A minibinder for hemolymph lipopolysaccharide-binding protein

The binder covers a patch of strands and neighbouring helices on hemolymph lipopolysaccharide-binding protein from Dufourea novaeangliae. This surface mixes aromatic and aliphatic side chains with charged ones.

Target sequence, possibly a single domain: MKPGIGAYKYHNRKRVWNAARKSCLDEGGQLAVLNTEQEEKFLKEWIQKENLDRIWLGIHDLFEEGEWVTLTGESLDVAGFERWSTVWPNQPDNYGGRQNCGVLIKEGGLDDVECDATISYICEITLC

Starting binder, 76 residues: GGSPEVTFFGKMTEEEVERIIKIVKDFLEKEGAIYSVTIEEEDGYKKIIFRVYNPDVDEEEIARRLFKNPYNLLNQ

A model of the two together, with the target as the first chain:
């Protein structure tokens, strides 16, 4: 499925990952999933504009550690963006052994965090 | 905080941008919304940013309905 135009809505309320996921579903969308470098830049600039360190993304490795998938079960290379942050070496590092949910950080790129952290998020609807 | 915002982002022709703006403006005006539209472009990608500022209506609900139905709005 080829991404085209998306509609995006920011939520400043911080939620644990699954609550953020449900919040987006309630609005007819999903937690944002990065498909291109340009989308990463767009969302990174949005989180910088809002003075945030990071936002939830619709990716996780809850089913199998180290196997990152989108909310629809696609691998990150199929989704189209898989660049992990270089702020810390060897990301994702699963620090503490429980970092199974993904974020976009203000410096750019992906990072893994505990799914019960409370973080702001952006919901996405992909248009055809 | 601030006023709720819905942004359309992607590779868009000028015709697609104009169509999105017309359809969304028609929707927001029917809702009695006070709103702004900002268009930004970089590297062949465009953003169309709609902010809703209406003290006389539930601006968050208007933004939610706009976000929830972009497919229906664009397919006319």

All structures and changes in binding here are predictions, not measurements. Each mutant is made from the template, the best design so far, and is compared with it. Edits always refer to the binder.

1. Problem: How do E60R and F67Y affect the predicted favourability of binding? Solution: It goes down. In the binder's second helix, Phe67 nestles among target Ala7, Tyr8, Lys9, Glu27 and Cys123 to Ile125, whereas Tyr67 only grazes target Thr126. Arg60 reaches target Asp26 and Glu27 but forfeits Glu60's salt bridge with target Lys9. Either loss could matter, and the template stays.

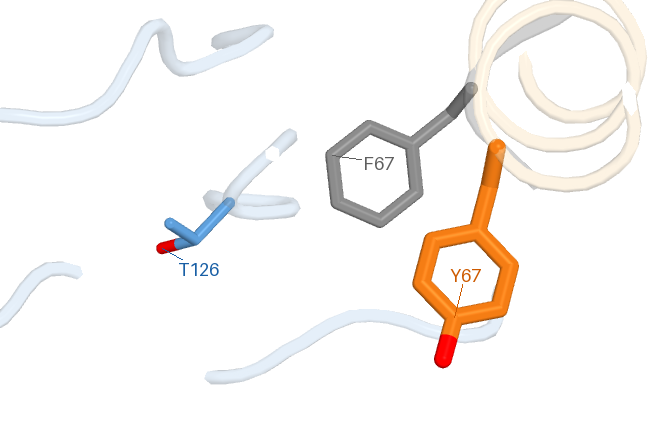
F67Y near target Thr126, with the old binder laid onto the new pose, the old side chain gray, the new one orange and the target blue. Throughout, dashed lines are the polar contacts of just the one model drawn; the text goes by what most predictions agree on, which may be fewer bonds.

2. Problem: What are A63L and K68L predicted to do to the interaction? Solution: Nothing notable, so neither is kept. Binder position 63 brushes target Lys9 before and after. Leu68 still rests against target Glu27 but lacks Lys68's hydrogen bond to the target's Asp26 backbone, suggesting that bond is dispensable.

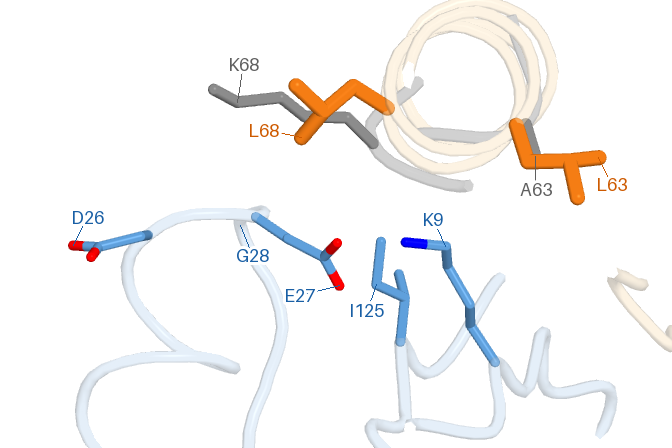
K68L and A63L with target Lys9, Asp26 and Glu27.

3. Problem: Would the F9H, E60K mutant be expected to bind less well than the template? Solution: Yes, less well. On the binder's first strand, His9 keeps the backbone hydrogen bond to target Gly6 and touches target Tyr8 and Phe42, but its smaller, more polar ring misses target Gln38 and Glu39. Lys60 loses the bridge to target Lys9. The blame cannot be divided.

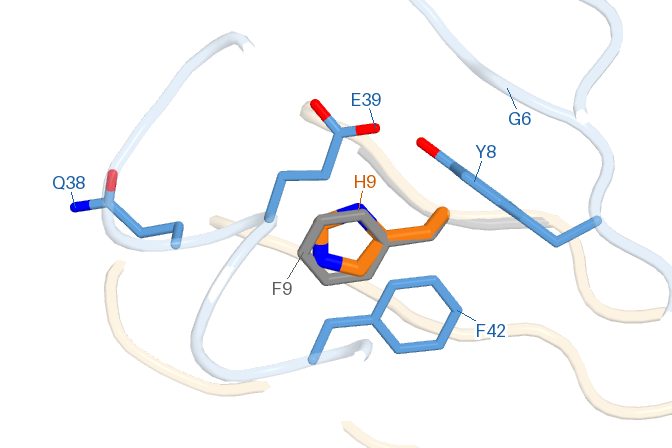
F9H with target Gly6, Tyr8, Gln38, Glu39 and Phe42.

4. Problem: Is the G1A, Y45F mutant a predicted improvement? Solution: No, it is roughly equal, and is set aside. Ala1 gives up a glancing touch on target Asn12. On the binder's third strand, Phe45 meets target Gln38 as Tyr45 does, so the hydroxyl seems unnecessary.

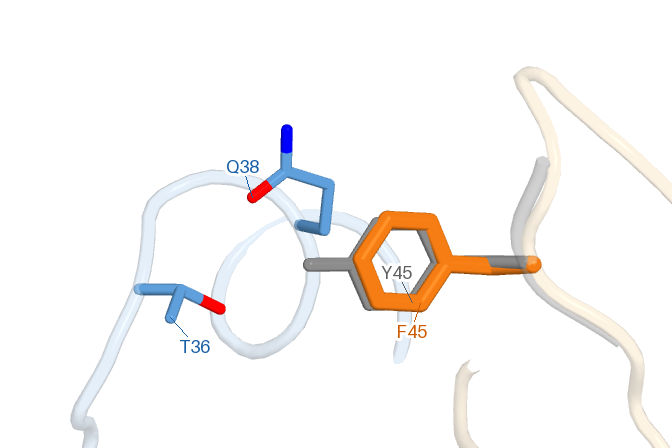
Y45F with target Thr36 and Gln38.

5. Problem: How does computed binding favourability respond to T7V and K68M? Solution: It goes up, and this mutant becomes the template. Val7 retains the backbone hydrogen bond to target Tyr8 and sets a methyl group in place of a hydroxyl near target Phe42 and Trp46, which may suit those rings. Met68 stays against target Glu27, without the bond to Asp26. Neither edit can take sole credit.

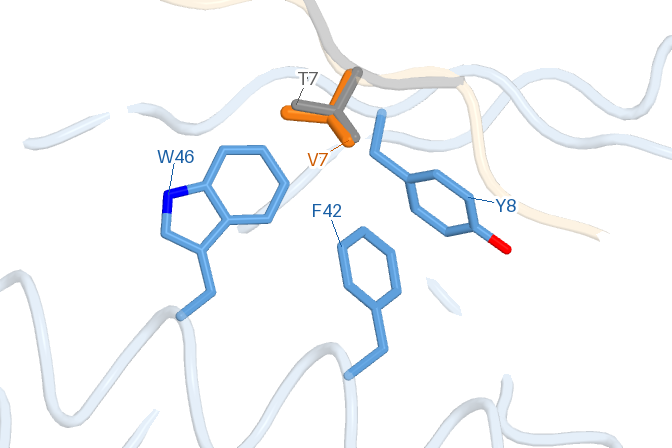
T7V with target Tyr8, Phe42 and Trp46.

6. Problem: What does L74F do to the modelled interaction? Solution: It holds steady, and the template stays. Near the binder's C-terminus, Phe74 lies against target Leu127, which Leu74 only skims, but the fuller nonpolar contact brings no clear gain.

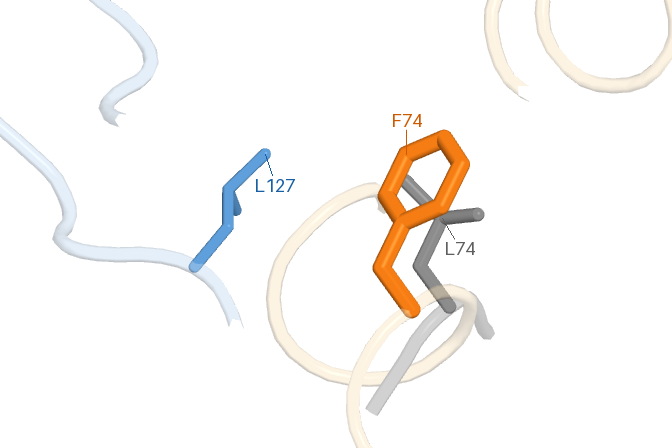
L74F with target Leu127.

7. Problem: Is the V6F, Y71F mutant predicted to bind less well? Solution: Yes. Phe6 touches target Lys9 just as Val6 does, but Phe71 lets go of target Ala7, Ile125 and Leu127. The salt bridge from binder Arg64 to target Glu27 also disappears. These losses apparently outweigh new contacts elsewhere, including one between binder Asp43 and target Lys41.

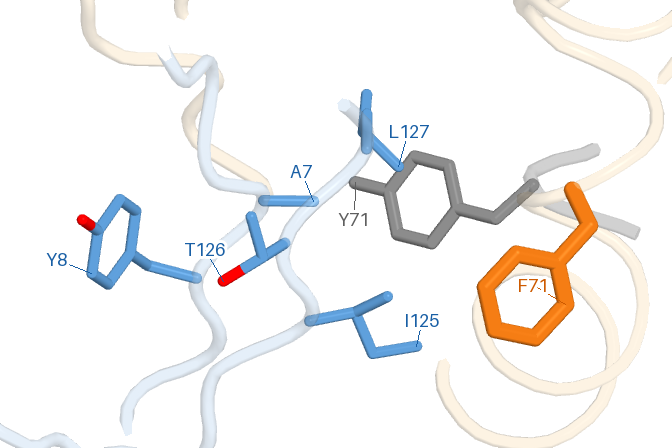
Y71F with target Ala7, Ile125 and Leu127.

8. Problem: Do V6Y and M68H improve on the template in the prediction? Solution: No, they are a step backward. Tyr6 remains beside target Lys9, while His68 leaves target Glu27. Binder Arg64 shifts its bridge from target Glu27 to Asp26, and binder Phe9 and Phe67 lose some packing. A ring at position 6 may disturb the fit, though it is never tested alone.

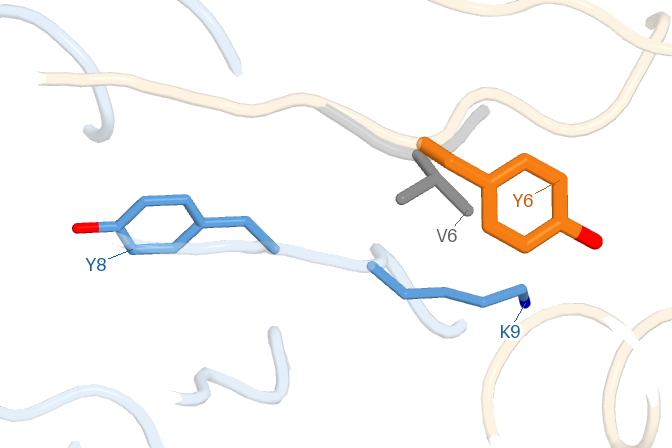
V6Y with target Tyr8 and Lys9.

9. Problem: How does E5D affect the expected favourability of binding? Solution: It is essentially unaffected, and Glu5 stays. The shorter Asp5 loses the salt bridge with target Lys49 but also escapes the negative charge of target Glu50, so the two effects may cancel.

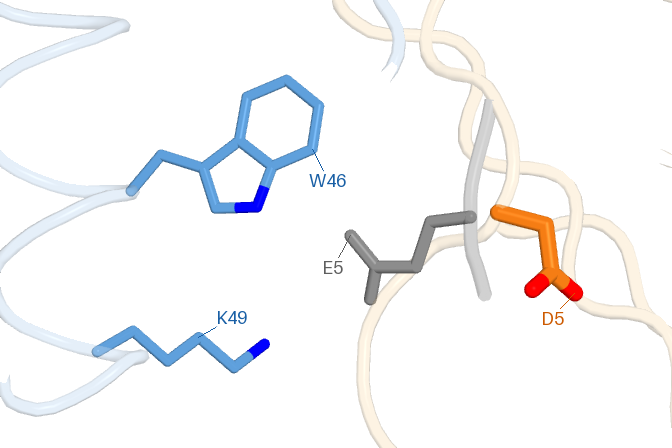
E5D with target Trp46 and Lys49.

10. Problem: What are F9L and Y45K predicted to do to the interaction? Solution: They loosen it greatly. Both remove binder rings that lie against target Gln38, and Phe9 also covers target Tyr8, Glu39 and Phe42. The mutant cannot be placed reliably on the target, so its contacts are unknown.

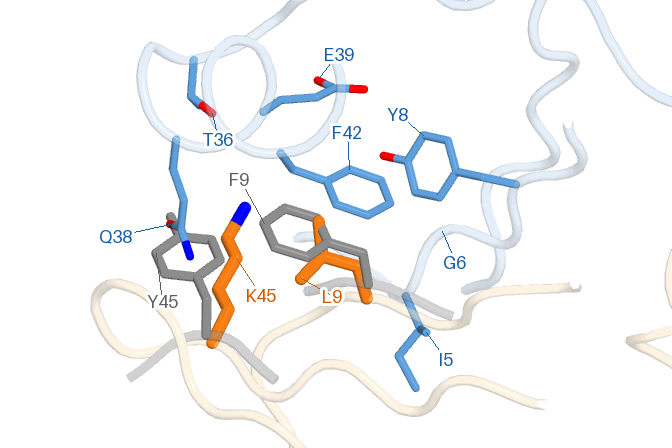
F9L and Y45K with target Tyr8, Gln38, Glu39 and Phe42.

11. Problem: Would the F9L, F67Y mutant be expected to bind less well? Solution: Yes, far less well, and its position on the target is uncertain. The edits alter both of the binder's most widely engaged side chains. Leucine probably cannot fill Phe9's place, and a hydroxyl may be hard to accommodate where Phe67 sits.

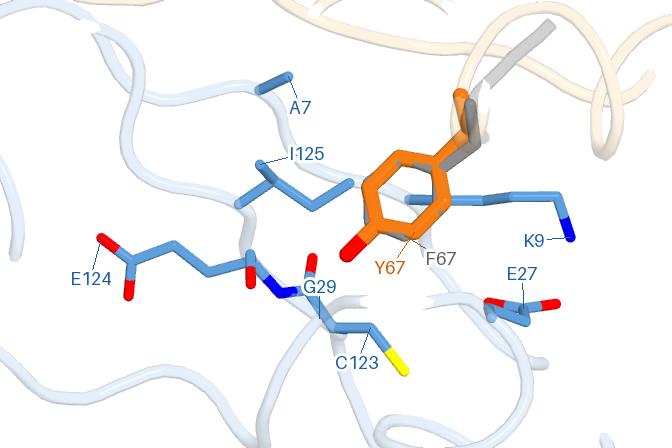
F67Y with target Ala7, Lys9, Glu27 and Ile125.

12. Problem: Is the F9T, K47N mutant a predicted improvement? Solution: No, it is a long step backward, with no dependable bound structure. In the template, binder Phe9 and Lys47 both lean on target Phe42. Their short, polar replacements would plausibly leave that ring poorly covered.

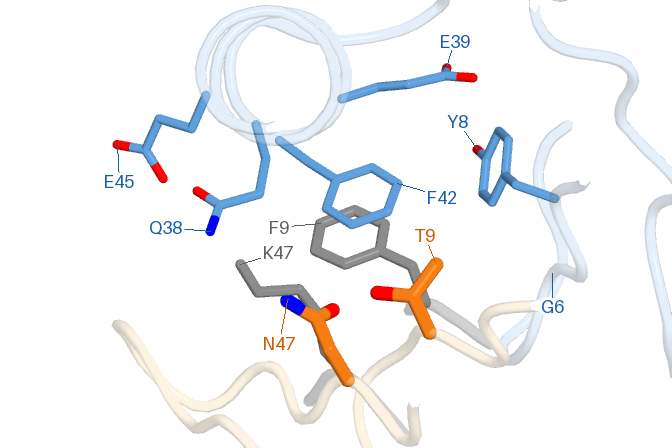
F9T and K47N with target Tyr8, Phe42 and Glu45.

13. Problem: How do V7H and A63Q change the computed favourability of binding? Solution: It goes down. His7 keeps Val7's partners, target Tyr8, Phe42 and Trp46, and Gln63 still just reaches target Lys9. Binder Arg64 loses its bridge to target Glu27, but the contacts otherwise explain little.

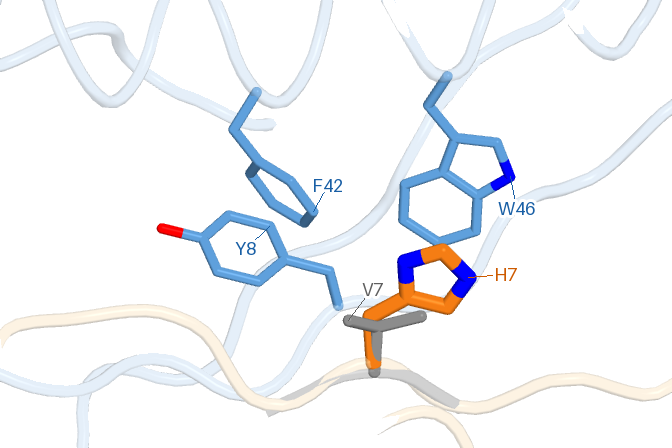
V7H with target Tyr8, Phe42 and Trp46.

14. Problem: What do V7F and F9Y do to the modelled interaction? Solution: They loosen it sharply, and no trustworthy placement emerges. Binder Val7 and Phe9 share one face of their strand and both touch target Phe42. Enlarging them together may crowd that space.

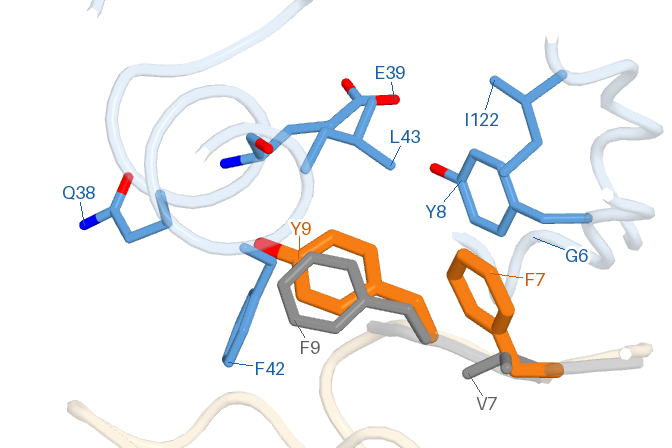
F9Y and V7F with target Tyr8, Gln38 and Phe42.

15. Problem: Is the E59K mutant predicted to bind less well? Solution: No, it binds better in the prediction and becomes the template. Neither Glu59 nor Lys59, in the binder's second helix, holds a lasting target contact, and binder Arg64 even loses a hydrogen bond to the target's Asp26 backbone. The contacts do not explain the gain, though longer-range attraction to target Asp26 and Glu27 is possible.

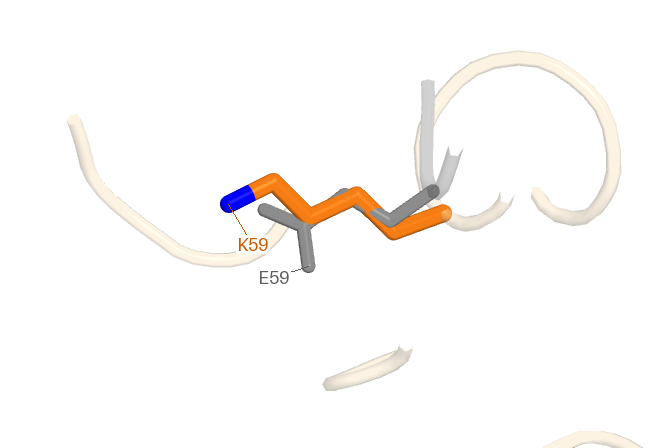
E59K, with no target residue near enough to draw.

16. Problem: Do V7T and Y71K improve predicted binding? Solution: No, it is roughly equal, and neither is kept. Thr7 makes the same contacts as Val7. Lys71 rests against target Ile125, where Tyr71 in this template only skims Ile125 to Leu127. Unless the edits offset each other, valine has little advantage over threonine.

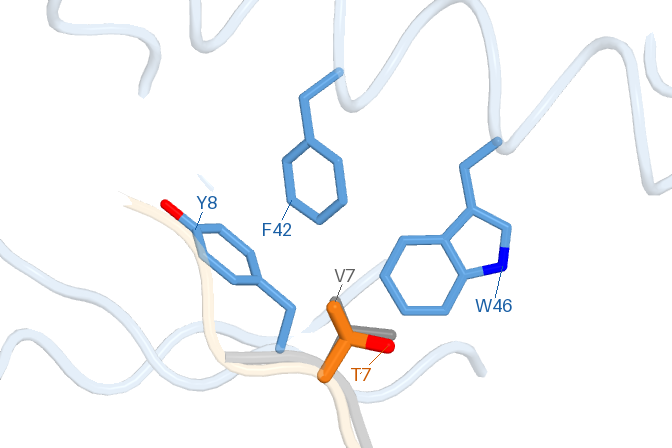
V7T with target Tyr8, Phe42 and Trp46.

17. Problem: How do S3N and L74F affect the expected favourability of binding? Solution: It goes up, and both pass into the template. Binder position 3, in a loop, stays clear of the target, while Phe74 meets target Leu127 as Leu74 does here. L74F alone is neutral in mutant 6, but that template differs, so the source of the gain is unresolved.

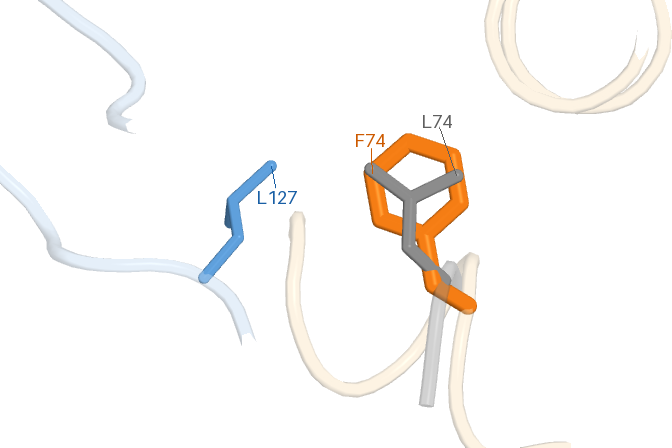
L74F with target Leu127.

18. Problem: What are I21L and D56L predicted to do to the interaction? Solution: They loosen it greatly, and the template stays. Neither binder position, 21 in the first helix or 56 in a loop, engages the target before or after. The cause may lie in the binder's own fold, but the contacts cannot say.

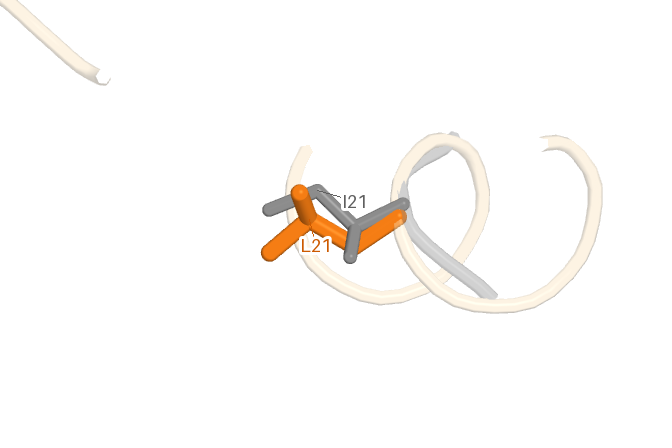
I21L, with no target residue near enough to draw.

The best design is mutant 17, carrying S3N, T7V, E59K, K68M and L74F. It is predicted to bind far better than the start, through a confidently modelled interface.

Final binder: GGNPEVVFFGKMTEEEVERIIKIVKDFLEKEGAIYSVTIEEEDGYKKIIFRVYNPDVDKEEIARRLFMNPYNLFNQ

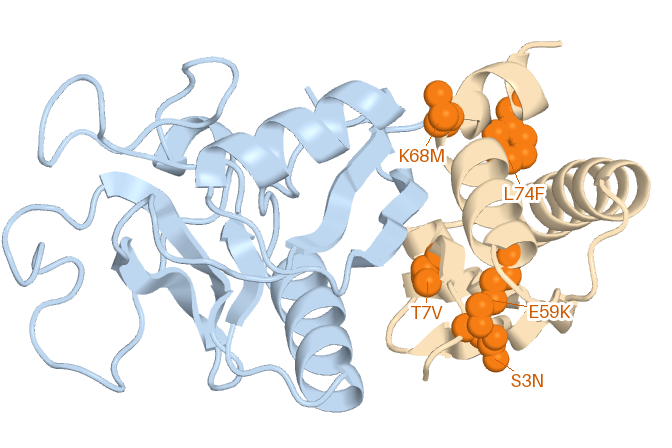
The final complex, with the target pale blue, the binder pale orange and side chains that differ from the start as orange spheres.

For this target, the predictions favor a binder strand that pairs with the target backbone at Gly6 and Tyr8. That strand should offer phenylalanine at position 9 and a small branched residue, valine or threonine, at 7, both against target Phe42. On the binder's second helix they favor Phe67 beside target Ala7 to Lys9 and Cys123 to Ile125, with Arg64 and Met68 against target Glu27. Nonpolar side chains at binder positions 8, 70 and 74 cover target Leu127, and lysine is preferred to glutamate at 59. Binder positions 5 and 45 tolerate conservative edits.

The predictions argue against replacing binder Phe9 or Phe67, placing rings at 6 or 7, reversing the charge of Glu60, and combining I21L with D56L. Each warning rests on paired edits, so the individual culprits remain inferences.